# Shaping a minibinder for a DUF5050 surface

How can a small protein fit a site where charged side chains lie among aromatic rings and aliphatic patches? Covering nonpolar surface is favorable, but a polar group stripped of its water needs a new partner, and every side chain needs room. That is the problem posed by our target, a DUF5050 domain-containing protein from Bacteroidota.

Target sequence: MKELTILLILLSYNLFAQLERTKFLITTVRTGDTEIFAVNPVTGDAFNISKAPMSEERYPAWHPNGKQVIFTSNREDGKTFNYYIANLDGSHLKKITNLPEGSVAYWASFTSDGKWIYFNEGNTSKIYRVTPEGRQQEEVTEGRDACISPDGKKFVFTQKGQKGWGVWIMDSDGKNRVQIIPNESEIGGIAPVWSPDGKRVAFSMQVGEIAEIFSCNADGSDLRQLTNIKQISSSPAYSPDGRFITFRVTNEAYWRDVKKMKQTYDEKAGDKRPIWVMNVDGSNARIVEVLHYQCAMDGSRAEIFNIK

Starting minibinder, 67 residues: MKKVTEEQKELARKINEDITGKDVELSDEEVRAIVDELLSGKLLAKFIFFPNQYDIYVPRAKFLFKE

A model of the two together, with the target as the first chain:
């Protein structure tokens, strides 16, 4: 008992030390409107990357080079969410997409070589790609909530199956669409992503009235439930080195207020969708306390920026 | 009361499919009812599981149904 207790304390401490040299890219409301911050998940040290108090910034992702970030912003017209790229200090900001008025780009993913950015457009469910320099923007195929594999050969995405939303894979040209596991969610919110090595997929799946984070191999084998939080876990993202998964958990008090259609939201009641982090196997799942009361209500993922 | 446009019907059909799982034709009254529920916040609980769709539908509905 004593030796096991000491081991568990040491394992917990080691996780804390590993996160200290990381930064989380988050969408936050600490400045009023949504903005993109880089935040140390241990110390809470924070830097405002987007610096755009009159517009909405969402859906951050980091470039595989470890030196640049992309995010959506409606800063030009208040209506159209295009992707922008910037250095981590916010310098050299450049618009990299040019989408029709009212478009909402979201959940972009890089190929591992950094040559292509694939992203979703929400009004049409079309999947586009563009280079980080803003060149060769083109429609690739159609699919909901798609994530490109690191090697650029496959998408994981969500599509209706027999009774609800499932986890589907297709070739990057849109052919050979297959549902990889029989599980389906009547309530949506799958949000599938590839592991950095391209071998696994993580996603949210309905369990009764709530949702948990799951993973499986690309062929659907070795399905594992990673979380057992008994709330609404969503929006998973892997760390670049594949050791960690971040996810969002909808606060139960907030969820009950929304279900009852109460007229007031108490900002003091806690974070609406706090960020959690866990080991890739689901162990050591915990809330990131320094981000409490700051997380945006939107669909953005919390992206780990590693110190490589 | 004006007839709903094809764009308004398409938006409501997509919203209905997301919340019920059914892709069905909707009457003008059903279209208005779904959009009213969305814009009044009554559907927020249905989108807690996939808030990215809420990020898309609310602005679109405000644009298409604004007076």

None of these binders has been made or assayed, so all structures and outcomes are predictions. Each variant is built on, and compared with, the best so far, called the working design.

## Helix 4 and the loop before it

Problem: In binder helix 4, D55 forms a salt bridge with target R58, hydrogen-bonds to Y59 and the G299 backbone, and lies against the like-charged D298. Binder I56 touches target V104, Y106, G122 and N123. What do D55E and I56L do together?

Solution: Predicted binding is weaker, and no reliable binding geometry emerges. Charge and hydrophobicity are conserved, so shape probably matters at one or both positions.

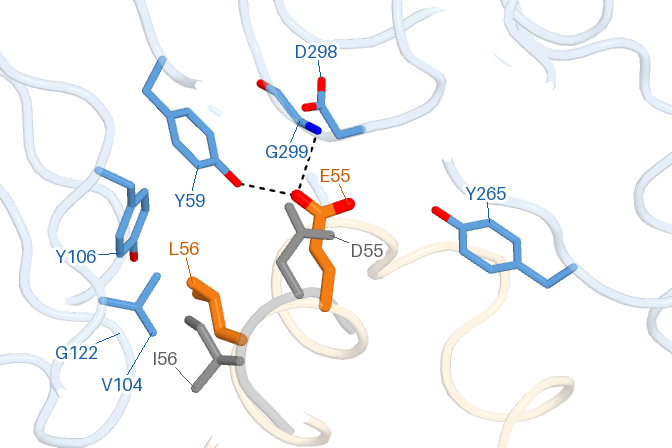
D55E and I56L with target Y59, V104, Y106 and D298, showing old side chains in gray, new ones in orange and target residues in blue. These views use one predicted model apiece and draw its polar contacts as dashes; the text goes by what most predictions agree on, which may be fewer bonds.

Problem: In binder helix 1, D18 pairs with target R144, while I48 in the binder's loop nestles against target I232, T250, W255 and V258. How does D18N with I48T fare?

Solution: The variant ranks lower, and its placement is uncertain. Losing the charge or putting a hydroxyl into a largely nonpolar patch could each be responsible.

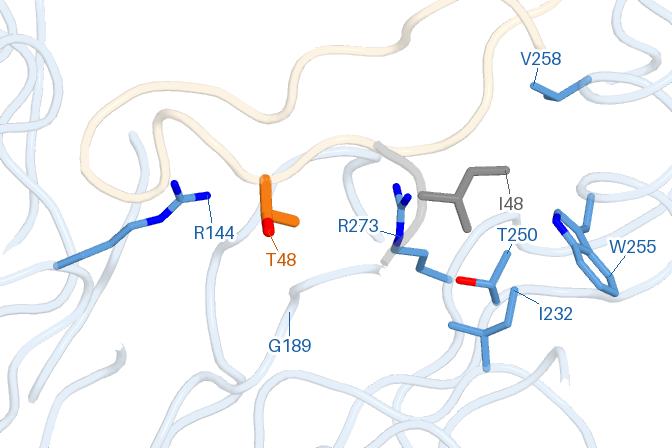
I48T overlaid on the working design's pose, with target I232, T250, W255 and V258.

Problem: Suppose I48T comes with D18E, which keeps the negative charge facing target R144. What then?

Solution: Predicted binding is again reduced, with no settled geometry. Suspicion falls on the shared I48T, although position 18 may also tolerate neither replacement.

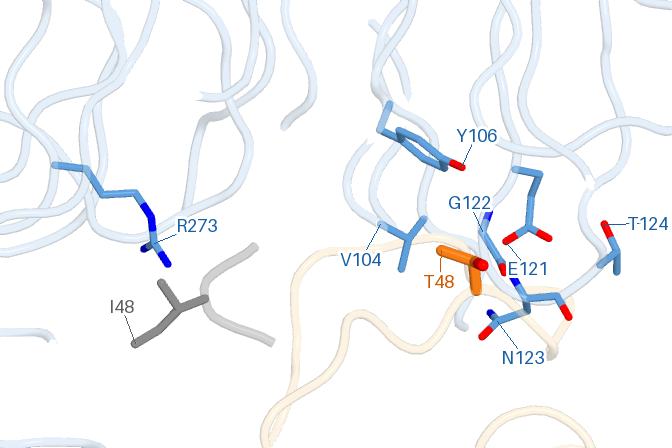
I48T overlaid on the working design's pose, with target V104, Y106, N123 and R273.

Problem: L44 in binder helix 3 rests on target Y265, and F50 in the binder's loop covers target I187, G188 and G189. What follows from L44N and F50Y?

Solution: This pair ranks lower and cannot be placed reliably. Both mutations add polarity at packing contacts, which may carry a desolvation cost.

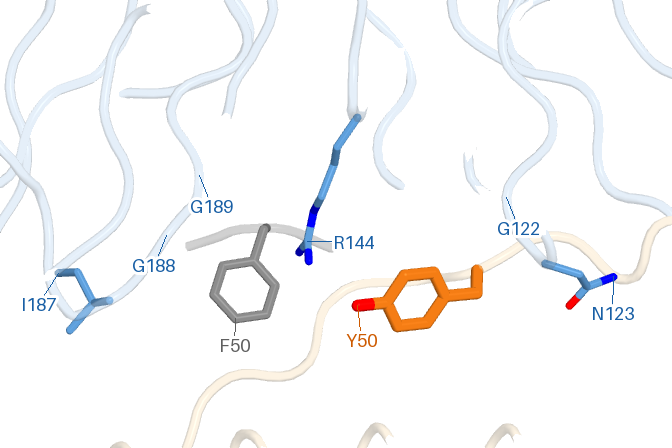
F50Y overlaid on the working design's pose, with target I187, G188 and G189.

Problem: Binder F49, also in the loop, sits among target I187, I210, A211 and I232. What if F49W is combined with L44E beside target Y265?

Solution: Weaker binding is predicted, without a dependable structure. The larger ring may not fit, or the carboxylate may be a poor partner for tyrosine's ring.

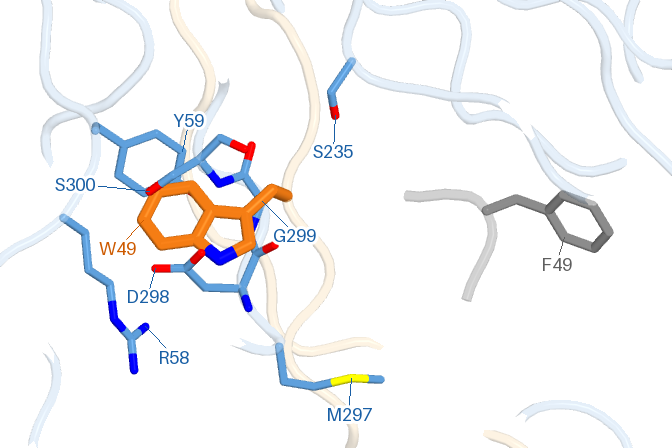
F49W overlaid on the working design's pose, with target R58, Y59, M297 and D298.

## Around helices 1, 3 and 4

Problem: E17 in binder helix 1 only grazes target K160. How does E17K fare alongside L44H, which replaces the leucine on target Y265?

Solution: Predicted binding is essentially unchanged, and the working design stays. Binder H44 still contacts target Y265, K17 finds no lasting partner, and the backbone of binder G21 loses its hydrogen bond to target K160. A flat ring seems an acceptable substitute for this leucine.

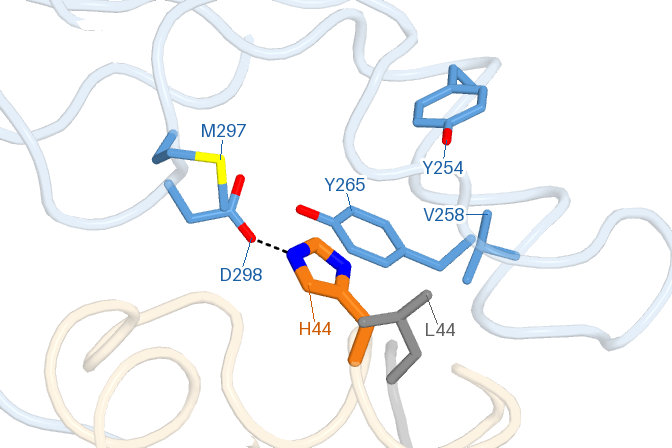
L44H with target Y254, V258, Y265 and M297.

Problem: G21A adds a methyl to that loop glycine bonded to target K160, and D55Y replaces the aspartate paired with target R58. What do you expect?

Solution: The variant ranks lower, with no clear docking arrangement. Tyrosine may crowd its neighbors, or alanine may strain the loop.

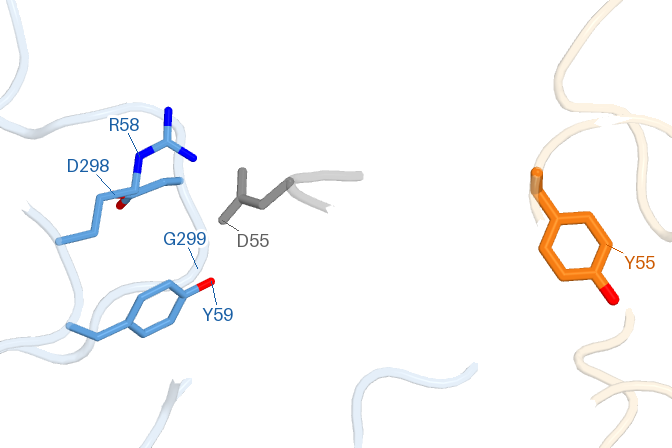
D55Y overlaid on the working design's pose, with target R58, Y59, D298 and G299.

Problem: In binder helix 4, I56 lies against target V104 and Y106, while R60 just brushes target N123. What comes of I56S with R60N?

Solution: Predicted binding is reduced, and the complex is poorly defined. Serine plausibly gives up useful nonpolar packing, though R60N may contribute.

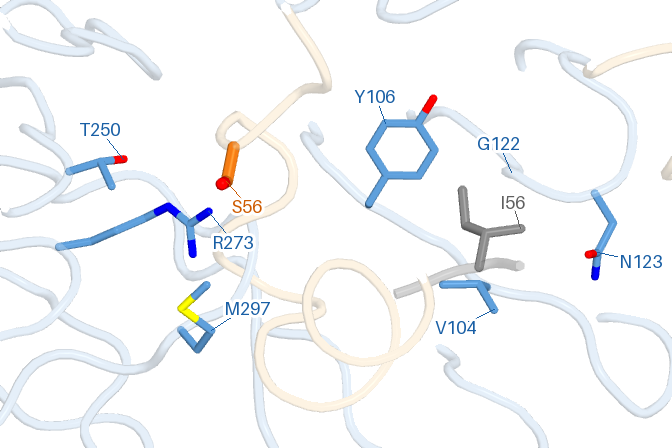
I56S overlaid on the working design's pose, with target V104, Y106, G122 and N123.

Problem: D55K reverses the binder's charge near target R58 and D298, and E17W alters its glancing contact with target K160. Which way does the ranking move?

Solution: It moves lower, and the binder's position is unresolved. Any attraction to target D298 may be outweighed by lysine's length or repulsion from R58, but the tryptophan's effect cannot be separated.

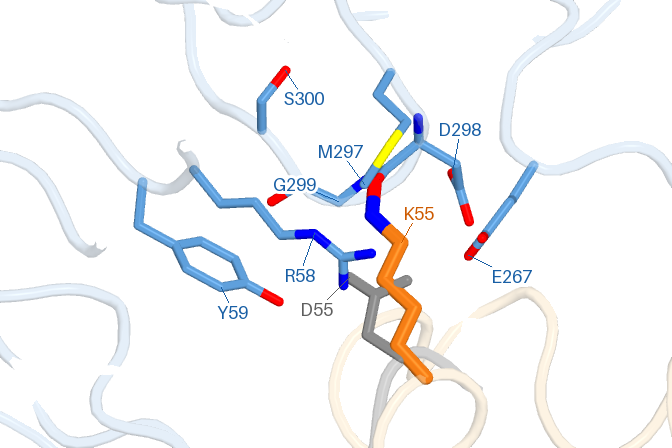
D55K with target R58, Y59, D298 and G299.

Problem: Q53 in binder helix 4 leans on target R144. What happens when Q53E puts a charge there and D55W removes the one facing target R58?

Solution: Binding is predicted to be weaker, with no trustworthy geometry. Each larger replacement for binder D55 has now accompanied a loss, suggesting limited room, although none is tested alone.

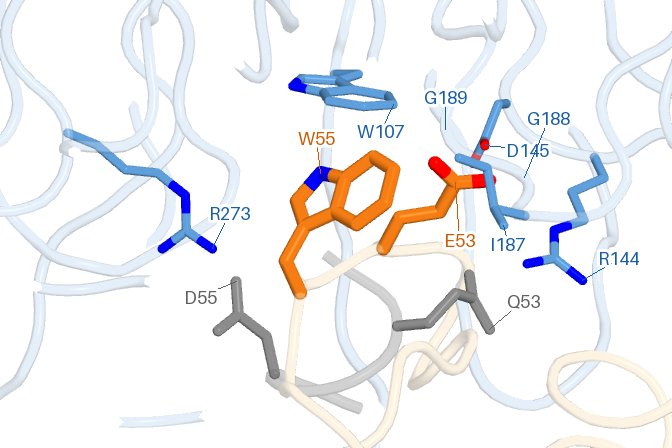
D55W and Q53E overlaid on the working design's pose, with target W107, R144, D145 and R273.

## The turn into helix 4

Problem: The working design is still the starting sequence, with L44 on target Y265 and F50 over target I187, G188 and G189. What do L44M and F50W bring?

Solution: Predicted binding is improved, and both mutations enter the working design. Binder W50 contacts target R144, W165, G188 and G189 and hydrogen-bonds to D145. Binder Q53 trades packing for a hydrogen bond to target R144, while M44 has no persistent contact. The indole, with its broad face and NH donor, offers a plausible explanation, but the two mutations are not separated.

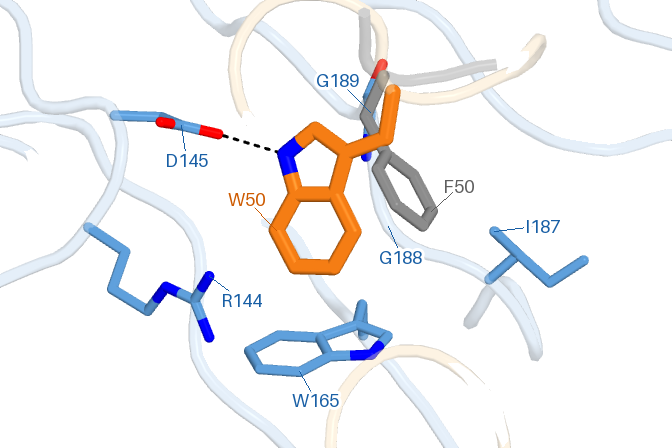
F50W with target R144, D145, W165 and I187.

Problem: Binder P51 begins helix 4 against target R273, D298 and G299, and binder I56 touches target V104, Y106 and G122. How do P51Y and I56V compare?

Solution: The variant ranks higher and becomes the working design. Binder Y51 hydrogen-bonds to target T250 and lies against R273 and M297, while binder V56 keeps target Y106 and G122. Binder W50 exchanges target D145, G188 and G189 for I187 and I190, and binder A45 gains target K259. Tyrosine's reach and this wider repacking may both help.

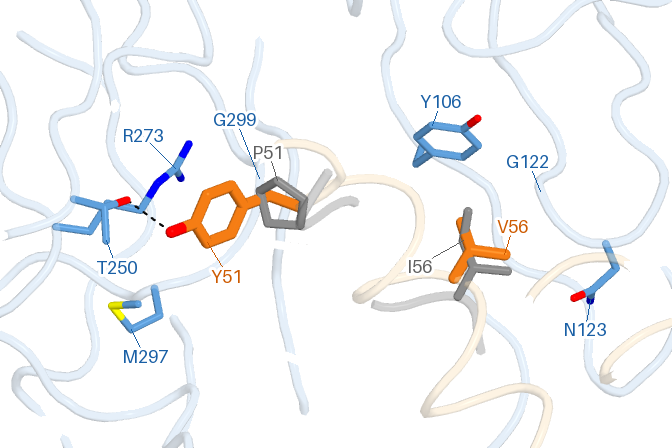
P51Y and I56V with target Y106, G122, T250, R273 and M297.

## Along helices 2, 3 and 4

Problem: S40 in binder helix 2 skims target T264, and binder V56 meets target Y106 and G122. What is the effect of S40N with V56I?

Solution: Predicted binding stays about level, so neither is kept. Binder I56 touches the same pair, and N40 makes no stable contact. Binder F49 loses target I232, and binder Y51 loses target M297. Valine and isoleucine appear roughly interchangeable, hinting that P51Y matters more in the preceding pair.

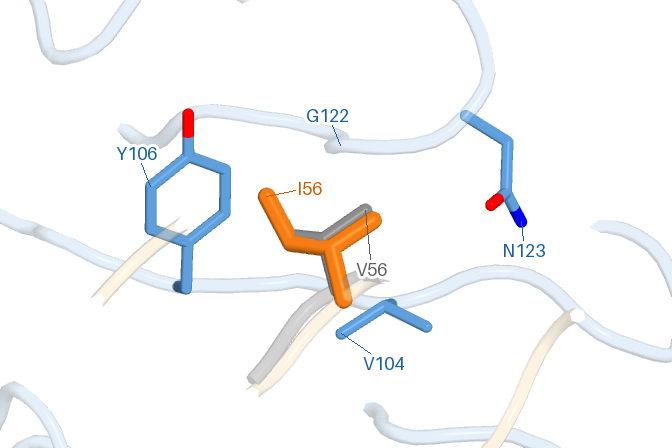
V56I with target V104, Y106, G122 and N123.

Problem: K46 in binder helix 3 has no regular partner. Binder D55 still bonds to target R58, Y59 and G299, close to D298. What do K46D and D55S do?

Solution: Predicted binding is stronger, and both are carried forward. Binder S55 keeps the hydrogen bonds to target Y59 and the G299 backbone, and its own backbone bonds to R58. Binder D46 lies against target K259. Binder M44 and A45 gain target M297 and W255 respectively, while binder Y54 loses target Y265.

The salt bridge to target R58 thus appears dispensable. Serine may relieve repulsion from target D298 without adding bulk, and aspartate may suit the neighborhood of target K259 better than lysine does. Either could account for the gain.

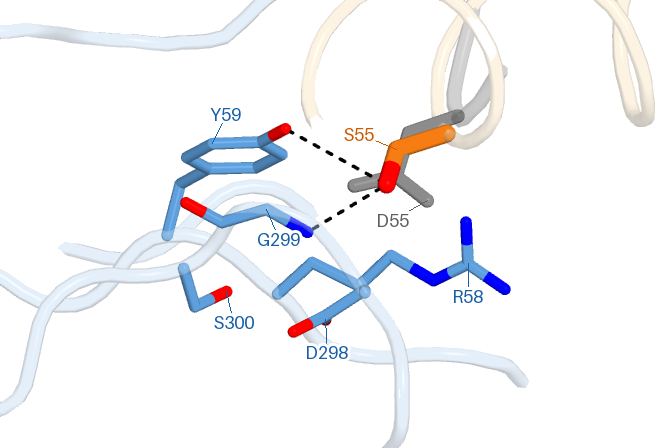
D55S with target R58, Y59, D298 and G299.

## The whole interface

The best design carries L44M, K46D, F50W, P51Y, D55S and I56V, and ranks far higher than the start, with a confidently predicted interface.

Final sequence: MKKVTEEQKELARKINEDITGKDVELSDEEVRAIVDELLSGKLMADFIFWYNQYSVYVPRAKFLFKE

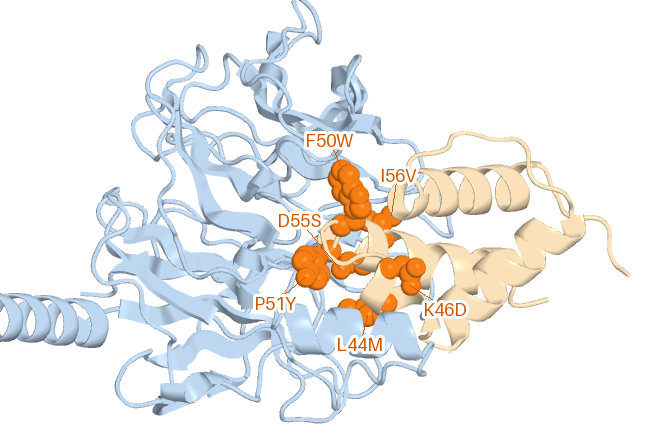
The final complex, with the target in pale blue, the binder in pale orange and side chains that differ from the start as orange spheres.

The predictions favor an interface centered on binder positions 48 to 56. Its nonpolar side uses an aliphatic I48 against target I232 and W255, and the phenyl ring of F49 against target I187 and A211. Large aromatics suit the next positions: tryptophan at 50 by target R144 and W165, and tyrosine at 51 reaching target T250.

On the polar side, binder N52 and Q53 hydrogen-bond to target D145, and a small, neutral hydrogen-bonding residue is favored at 55. Position 56 suits valine or isoleucine against target Y106. Farther out, binder E17, D18 and E37 pair with target K160, R144 and K262 respectively, and position 44 accepts leucine, histidine or methionine.

Because all mutations come in pairs, the cautions are inferences. The predictions disfavor anything larger than aspartate at binder position 55 and small polar residues at 48 or 56. More tentatively, they argue against tryptophan at 49 and asparagine or glutamate at 44.